# Which substitutions help a nanobody against this cytochrome c-type domain?

The target is a Cytochrome C Planctomycete-type domain-containing protein from a Bacteroidota bacterium, possibly just one domain of it. The binder is a nanobody (VHH) of 121 residues.

Target sequence: MKIKITFTLFLTVAVLITRCKKESVDSIQCDTTGWIPDSIRYSNTVAPILSQHCTGCHNSTIMQGNVNLSGYDNAKKYADNDLLLGTMAHLKHYKKMPNDGTKVSHDKICKVKFWIDNGALNN

Starting nanobody: QVQLVESGGGLVQAGGSLRLSCAASGFTTNRFVMWWYRQAPGKEREWVAAIPWRYGLTWYADSVKGRFTISRDNAKNTVYLQMNSLKPEDTAVYYCNVRFSSPSGEDLDYWGQGTQVTVSA

A model of the two together, with the target as the first chain:
């Protein structure tokens, strides 16, 4: 009886722990055929994507959710901790962004991921 | 501090093969691309091949596509350039390079010392 109860509790805890784990940004499948690492840069690609979809609520004035995405240093902060990609791609256990019920296109998500995986340069 | 050390250069006849190695150390991130560049006498340094550290996509300059293969061994922190069907035009000093943004947001750009490849006619 005690062994059976202990075994059941152990399995339940293990399942709960694994379900709380955030999905890896590496799960984002991207077709980067024809993309050269230096062709997708912060200035020409990432900043415009963030301006179009994110900084309306996540800027130095409004800071919705205590998040500022304006400027390279702020974007870099959330690139490094995976919050940028996790929320944009709607990965499991990330808050979904934008919060208006839409999702940034997969192509734009992949461009942000490509920039991050290539070193998140201020380029 | 990042350190990059190239090896495997040498003298080879046209049509021959060489394998270059770049041993890397001192990284605090795995979000970067390893590059091979080359510089022939009197020419500007040019990129040759690239491989991201986290996944297996690769890029090649048109001049080497189909002849060169970049690869990596993450357990050894080493990137390779397999060079086949070598031509005299491939004669250059070959460099490995890495670029990434530091945790503080500073763009960092590290180069090895280079290894000479000479392809005789």
């Amino acid at each position: 009886m005690k062994i059976k109860i202990t075994f059941t509790l152990f399995l339940t805890v293990a399942v709960l722990i694994t379900r709380c784990k955030k999905e890896s940004v590496d799960s984002i499948q991207c077709d980067t055929t024809g993309w050269i690492p230096d062709s997708i840069r912060y200035s020409n690609t990432v900043a415009p994507i963030l301006s179009q979809h994110c900084t309306g609520c996540h800027n130095s004035t409004i800071m919705q959710g205590n998040v500022n995405l304006s400027g390279y240093d702020n974007a870099k902060k959330y690139a490094d901790n995976d919050l940028l990609l996790g929320t944009m791609a709607h990965l499991k256990h990330y808050k979904k962004m934008p919060n208006d019920g839409t999702k940034v296109s997969h192509d734009k998500i992949c461009k942000v991921k490509f920039w991050i995986d290539n070193g998140a340069l201020n380029n | 501090q990042v350190q990059l050390v190239e090896s495997g250069g040498g003298l080879v006849q046209a049509g021959g093969s060489l394998r270059l190695s770049c041993a890397a150390s001192g990284f605090t991130t795995n979000r970067f691309v390893m590059w091979w560049y080359r510089q022939a006498p009197g020419k500007e340094r040019e990129w040759v091949a690239a491989i991201p550290w986290r996944y297996g996509l690769t890029w090649y300059a048109d001049s080497v596509k189909g002849r060169f293969t970049i690869s990596r061994d993450n357990a050894k922190n080493t990137v390779y350039l397999q060079m086949n069907s070598l031509k005299p035009e491939d004669t250059a000093v070959y460099y490995c390079n890495v670029r990434f943004s530091s945790p503080s947001g500073e763009d960092l750009d590290y180069w090895g010392q280079g290894t000479q490849v000479t392809v005789s006619a």

Numbering runs sequentially along each chain, so it won't match the usual antibody schemes. Structures and outcomes alike are computed with a structure prediction model, not measured, and real binding may differ.

The starting design lays all three CDRs on the target. In CDR1, R31 pairs with target D82, and W35 packs on target P37 and D38. In CDR2, R54 forms salt bridges with target D26 and D117, while W59 covers target W35, P37 and F114. In CDR3, R99 pairs with target D38, S101 sits by target Y72 and K76, and D107 reaches target N122. Each variant below is compared with the parent, meaning the best design so far.

## S101L

This variant has a single substitution, S to L at position 101 in CDR3. Carrying it, the complex with the target is predicted to be less stable than the parent's. S101 hydrogen-bonds to target Y72, packs on K76 and pairs backbone to backbone with G119. L101 can't be placed with confidence, so none of this is reliably kept. Leucine is larger and can't make the side-chain hydrogen bond, which probably counts against it. S101 stays.

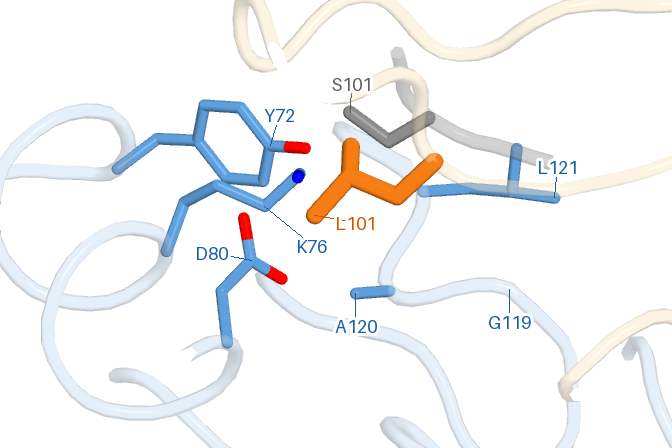
S to L at position 101, with the old side chain in gray, the new one in orange and target residues including Y72, K76 and G119 in blue, laid onto the earlier design's pose. In every panel, a dashed line is a polar contact in that particular model; the text follows the consensus of the predictions, so the two can differ.

## D107N

Here D becomes N at position 107, late in CDR3. Following this substitution, predicted binding to the target is greatly enhanced. The listed contacts don't explain it: both side chains pack on target L121 and N122 and hydrogen-bond to the backbone of N122. What does change is charge, since asparagine is neutral, so losing the negative charge may be what helps. N107 is carried forward.

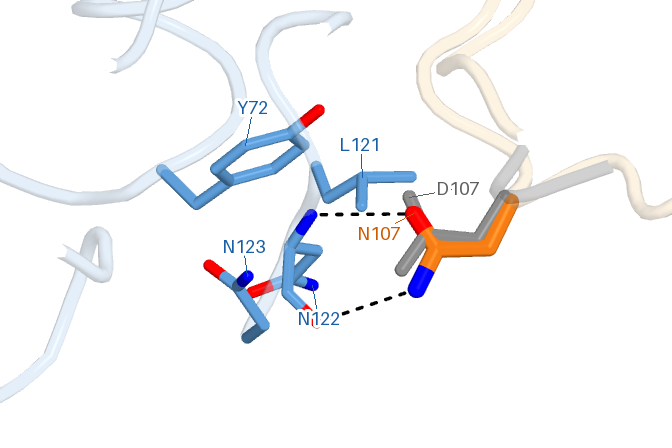
D to N at position 107, beside target residues L121, N122 and N123.

## S104A

The next variant swaps S for A at position 104 in CDR3. It is annotated as affinity-preserving, with a predicted result about level with the parent. Neither side chain has a steady contact with the target, so removing the hydroxyl probably costs little because it wasn't doing anything there. S104 stays.

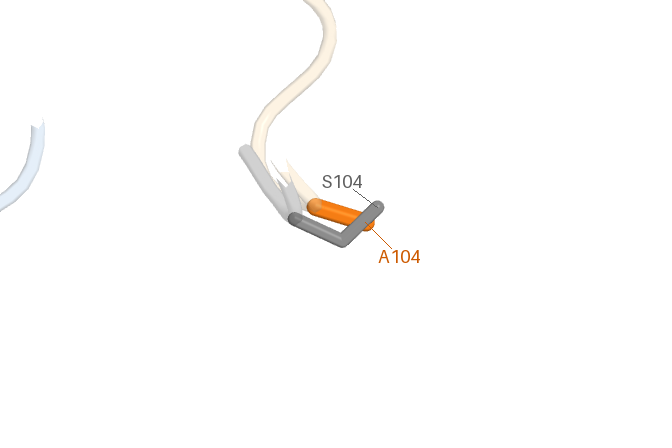
S to A at position 104, with no target residue close enough to be drawn.

## W59A and N107T

Two substitutions come together: W to A at position 59 in CDR2, and N to T at position 107 in CDR3. In this model, the pair leaves the binder far worse at binding the target. In the parent, W59 packs on target I36 and P37 and hydrogen-bonds to the backbone of target W35, while N107 holds the backbone of N122. Neither replacement has a confident position. Alanine gives up a large aromatic surface, a likely cost, but this variant can't divide the loss between the two sites. Both are dropped.

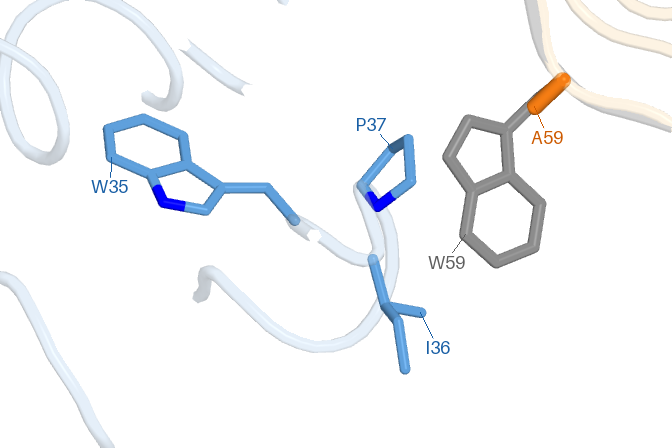
W to A at position 59, near target W35, I36 and P37, laid onto the earlier design's pose.

## P103A

This one is P to A at position 103 in CDR3. Carrying it, the complex is predicted to be about as stable as the parent's. P103 only brushes target K76 and D80, and A103 still grazes K76. Elsewhere, the binder's framework W47 gains packing on target I36. With so little contact to lose, a near-neutral result is unsurprising. P103 stays.

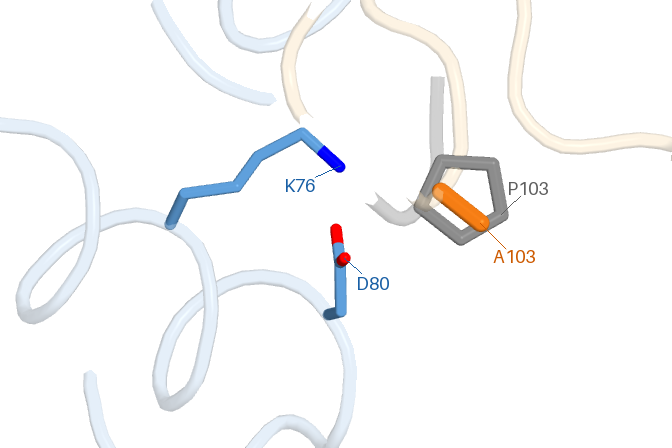
P to A at position 103, with target K76 and D80 drawn.

## R31Q

Now R becomes Q at position 31 in CDR1. Following this substitution, predicted binding is greatly reduced. R31 makes salt bridges with target D82 and D117, hydrogen-bonds to the backbone of A79 and packs on I116. Q31 has no steady contact, and the whole pose shifts. The binder's R54 loses its salt bridge with target D26, and Y55 loses hydrogen bonds to K113 and D117. Glutamine is polar but uncharged, so it can't replace the salt bridges, the likeliest root of the loss. R31 stays.

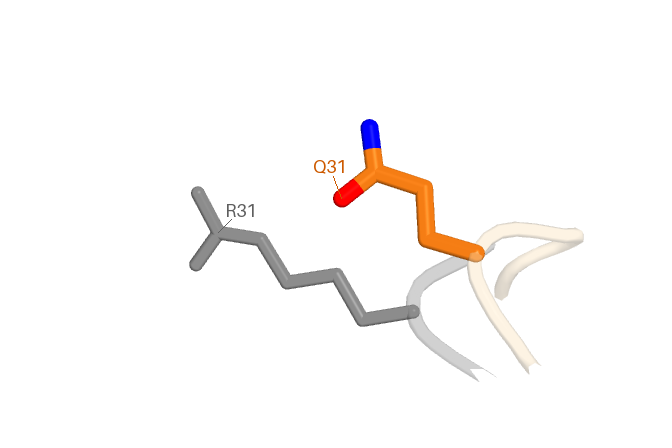
R to Q at position 31, with the old binder laid onto the new pose and no target residue close enough to be drawn.

## W59F and S101A

This variant combines W to F at position 59 in CDR2 with S to A at position 101 in CDR3. It is annotated as affinity-enhancing, a plain predicted gain over the parent. F59 loses the hydrogen bond to the backbone of target W35 but packs on W35, I36, P37 and F114. A101 loses the hydrogen bond to Y72, yet keeps its packing on K76 and its backbone pairing with G119. W47 also gains packing on I36. Phenylalanine keeps an aromatic face on a largely hydrophobic patch, which may contribute, but the two effects aren't separated. Both substitutions are carried forward.

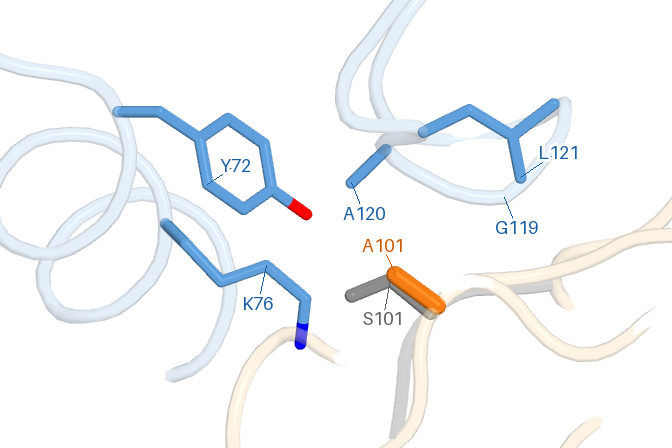
S to A at position 101, near target Y72, K76, G119, A120 and L121.

## V33A and R54Y

The pair here is V to A at position 33 in CDR1 and R to Y at position 54 in CDR2. In this model, it appears to leave the binder worse at binding the target. V33 packs on target P37 and N118, whereas A33 only skims D117 and N118. R54 bridges the acids D26 and D117; Y54 finds no steady contact. Y55 now packs on D26 but leaves D117. Losing a positive charge beside two acids is a plausible cost, though the smaller side chain at 33 may share the blame. Both are dropped.

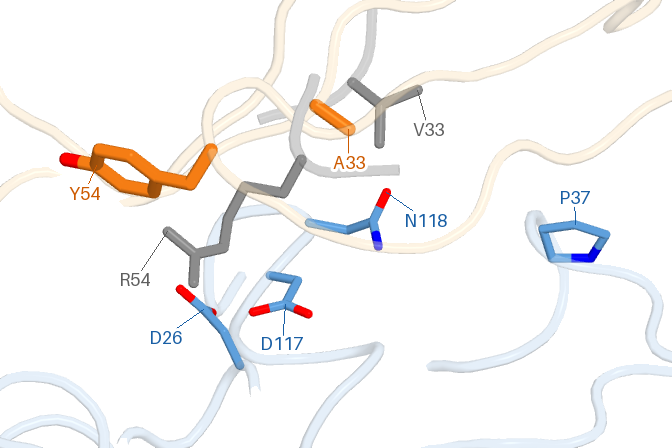
V to A at position 33 and R to Y at position 54, with target D26, P37, D117 and N118.

## F32S and A101E

F becomes S at position 32 in CDR1, and A becomes E at position 101 in CDR3. Carrying both, the complex is predicted to be far less stable than the parent's. S32 keeps the backbone pairing with target D117. E101 gains a salt bridge with K76 but loses the backbone pairing with G119. The pose shifts too: V33 leaves P37, and both R54 and Y55 stop packing on D117. One new salt bridge evidently doesn't make up for the rest, but which substitution drives the shift is unclear. Both are dropped.

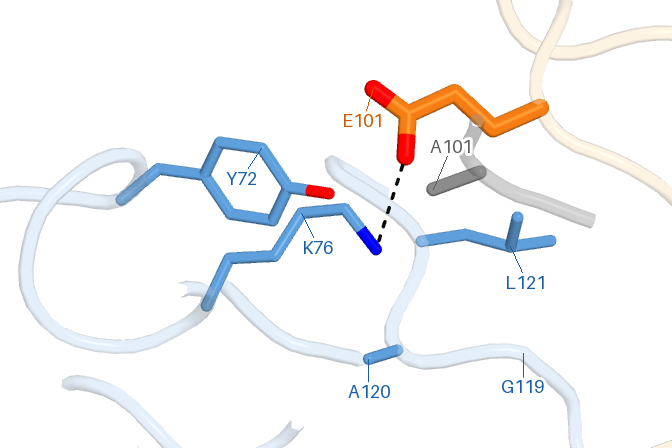
A to E at position 101, near target Y72, K76, G119, A120 and L121.

## P52Q

This variant has P to Q at position 52 in CDR2. Following it, predicted binding to the target is enhanced, a plain gain. P52 only grazes target N118; Q52 hydrogen-bonds to N118 and packs on D117. Y55 also picks up a hydrogen bond and packing with D26. In exchange, R31 and R54 lose their salt bridges with D117, though R54 keeps the one with D26. Glutamine's polar side chain can hydrogen-bond where proline's can't, which probably helps. Q52 is carried forward.

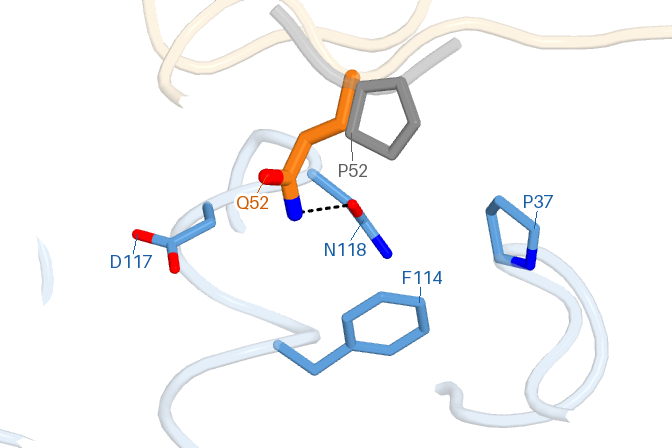
P to Q at position 52, with target P37, F114, D117 and N118.

## F100L and S104T

Two CDR3 substitutions, F to L at position 100 and S to T at position 104, are tried together. The variant is annotated as affinity-preserving, predicted to be about level with the parent. Position 100 touches target L121 lightly before and after, and position 104 does the same with D73. G105 loses its backbone hydrogen bond to N122, without visible penalty. Both swaps are conservative at lightly used sites, which fits the result. The parent is unchanged.

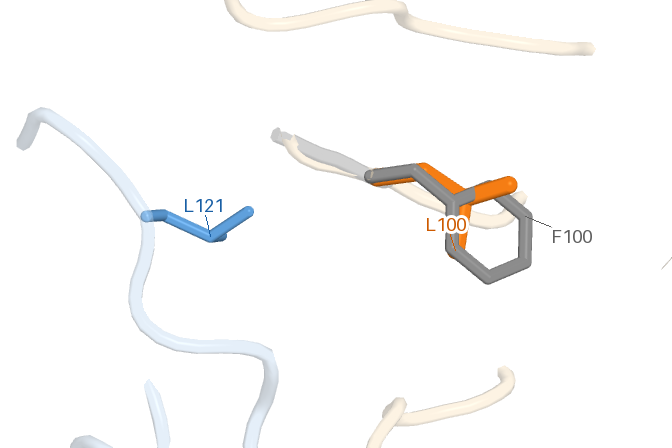
F to L at position 100, beside target L121.

## A101G

Position 101 in CDR3 goes from A to G. In this model, the change appears to leave the binder about as good at binding the target as before. A101 packs on target K76 and L121. G101 gives that up but pairs backbone to backbone with G119, and R31 does likewise. N107 also gains packing on L121. These gains may offset the lost methyl group. A101 stays.

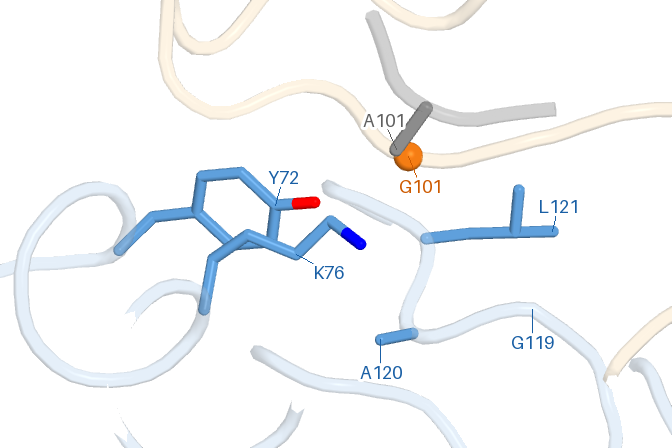
A to G at position 101, near target Y72, K76, G119, A120 and L121.

## W35L and Y55N

This pair is W to L at position 35 in CDR1 and Y to N at position 55 in CDR2. Carrying it, the complex is predicted to be less stable than the parent's. The binder's W35 packs on target P37 and D38, but L35 has no steady contact. Y55 packs on D26, K113 and D117 and hydrogen-bonds to the first two; N55 keeps only a hydrogen bond to D117. Two aromatic surfaces are lost at once, a likely cost that can't be apportioned. Both are dropped.

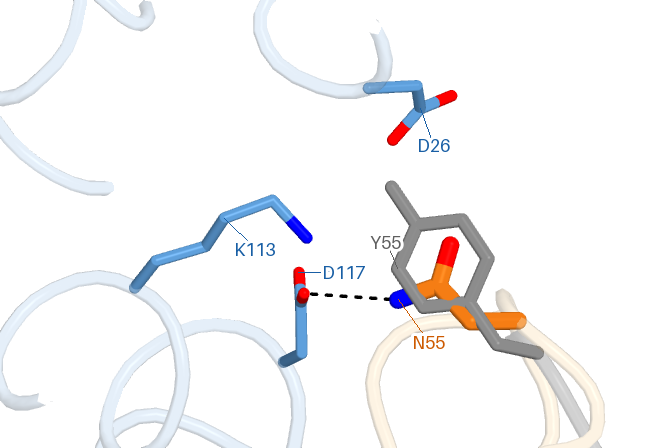
Y to N at position 55, with target D26, K113 and D117.

## Q52R and F59V

Both substitutions are in CDR2: Q to R at position 52 and F to V at position 59. Following them, predicted binding is essentially unaltered. R52 trades target D117 and N118 for a hydrogen bond to T32 and packing on P37 and F114. V59 touches G34, W35, I36 and P37 only lightly, where F59 packed firmly on W35, P37 and F114. R52's new packing may compensate for the smaller side chain at 59. The parent is unchanged.

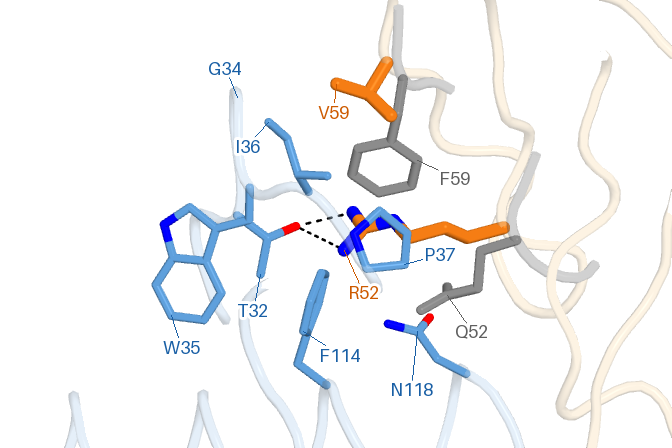
Q to R at position 52 and F to V at position 59, with target residues including T32, W35, P37, F114 and N118.

## N107T

N becomes T at position 107 in CDR3, this time alone. The variant is annotated as affinity-preserving, with a predicted outcome about equal to the parent's. N107 packs on target N122 and hydrogen-bonds to its backbone, while T107 makes only light contact with L121 and N122. That hydrogen bond therefore seems dispensable in this background; threonine, like asparagine, is uncharged. N107 stays.

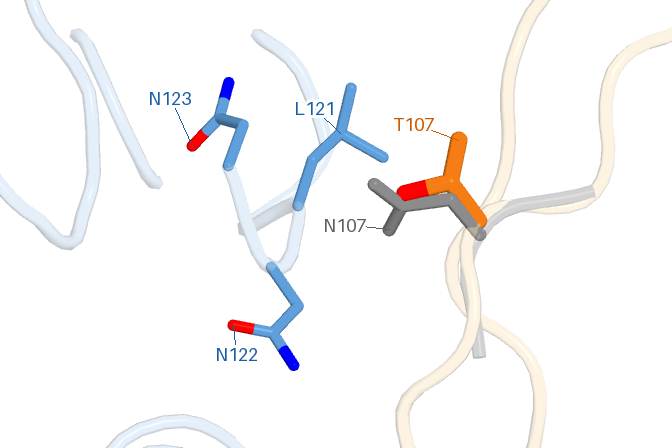
N to T at position 107, with target L121, N122 and N123.

## R99K

This is R to K at position 99 in CDR3. In this model, it appears to leave the binder neither clearly better nor worse at binding the target. R99 forms a salt bridge with target D38 and packs on L121. K99 keeps the packing but not the salt bridge. Lysine preserves the positive charge near D38, which may be enough here. R99 stays.

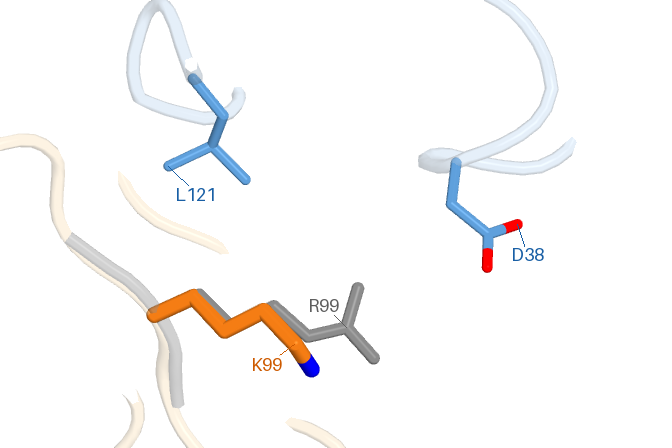
R to K at position 99, with target D38 and L121.

## L57Q and G105K

The last variant pairs L to Q at position 57 in CDR2 with G to K at position 105 in CDR3. Carrying both, the complex is predicted to be about as stable as the parent's. L57 barely meets target T32, whereas Q57 hydrogen-bonds to it. K105 keeps the backbone hydrogen bond to N122 that G105 makes. The extra hydrogen bond brings no visible gain, and the contacts don't say why. The parent stands.

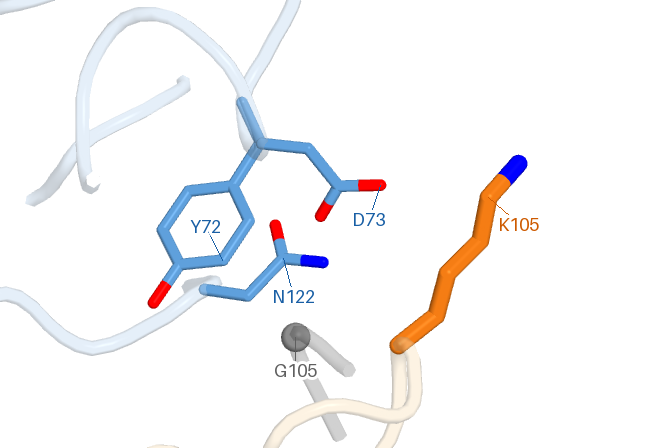
G to K at position 105, with target Y72, D73 and N122.

## The final design

The best design overall is therefore the one reached at P52Q. It carries P52Q, W59F, S101A and D107N, and is predicted to bind far better than the starting nanobody.

Final sequence: QVQLVESGGGLVQAGGSLRLSCAASGFTTNRFVMWWYRQAPGKEREWVAAIQWRYGLTFYADSVKGRFTISRDNAKNTVYLQMNSLKPEDTAVYYCNVRFASPSGENLDYWGQGTQVTVSA

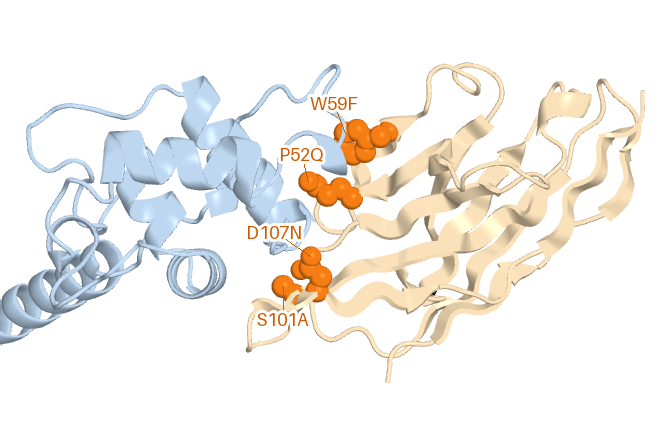
The whole final complex, with the target in pale blue, the binder in pale orange and the side chains that differ from the start as orange spheres.

## What this target wants from a binder

The predictions favor positive charge against the target's acidic residues. R31, by D82, is the clearest case, because losing it alone is very costly. R54, by D26, probably matters too, though it was only tested alongside V33A. At position 99, lysine does about as well as arginine.

Around target W35, P37 and F114, they favor a hydrophobic side chain at position 59. Phenylalanine is in the best design, valine is tolerated alongside Q52R, and alanine appears in a very poor variant. N107T, its partner there, is neutral alone in a later parent, which points to alanine as the problem without proving it. Aromatic residues at 35 and 55 also look worth keeping, though they were only changed together.

Position 52 suits a polar side chain that can reach N118, such as glutamine. Position 101 wants something small: alanine and glycine are about equal, leucine is worse, and glutamate fares badly in company with F32S. At 107, avoid the negative charge; asparagine and threonine both serve. Positions 103 and 104 tolerate the changes tried, as do 57, 100 and 105 in their pairs, so they are reasonable places to vary for other reasons.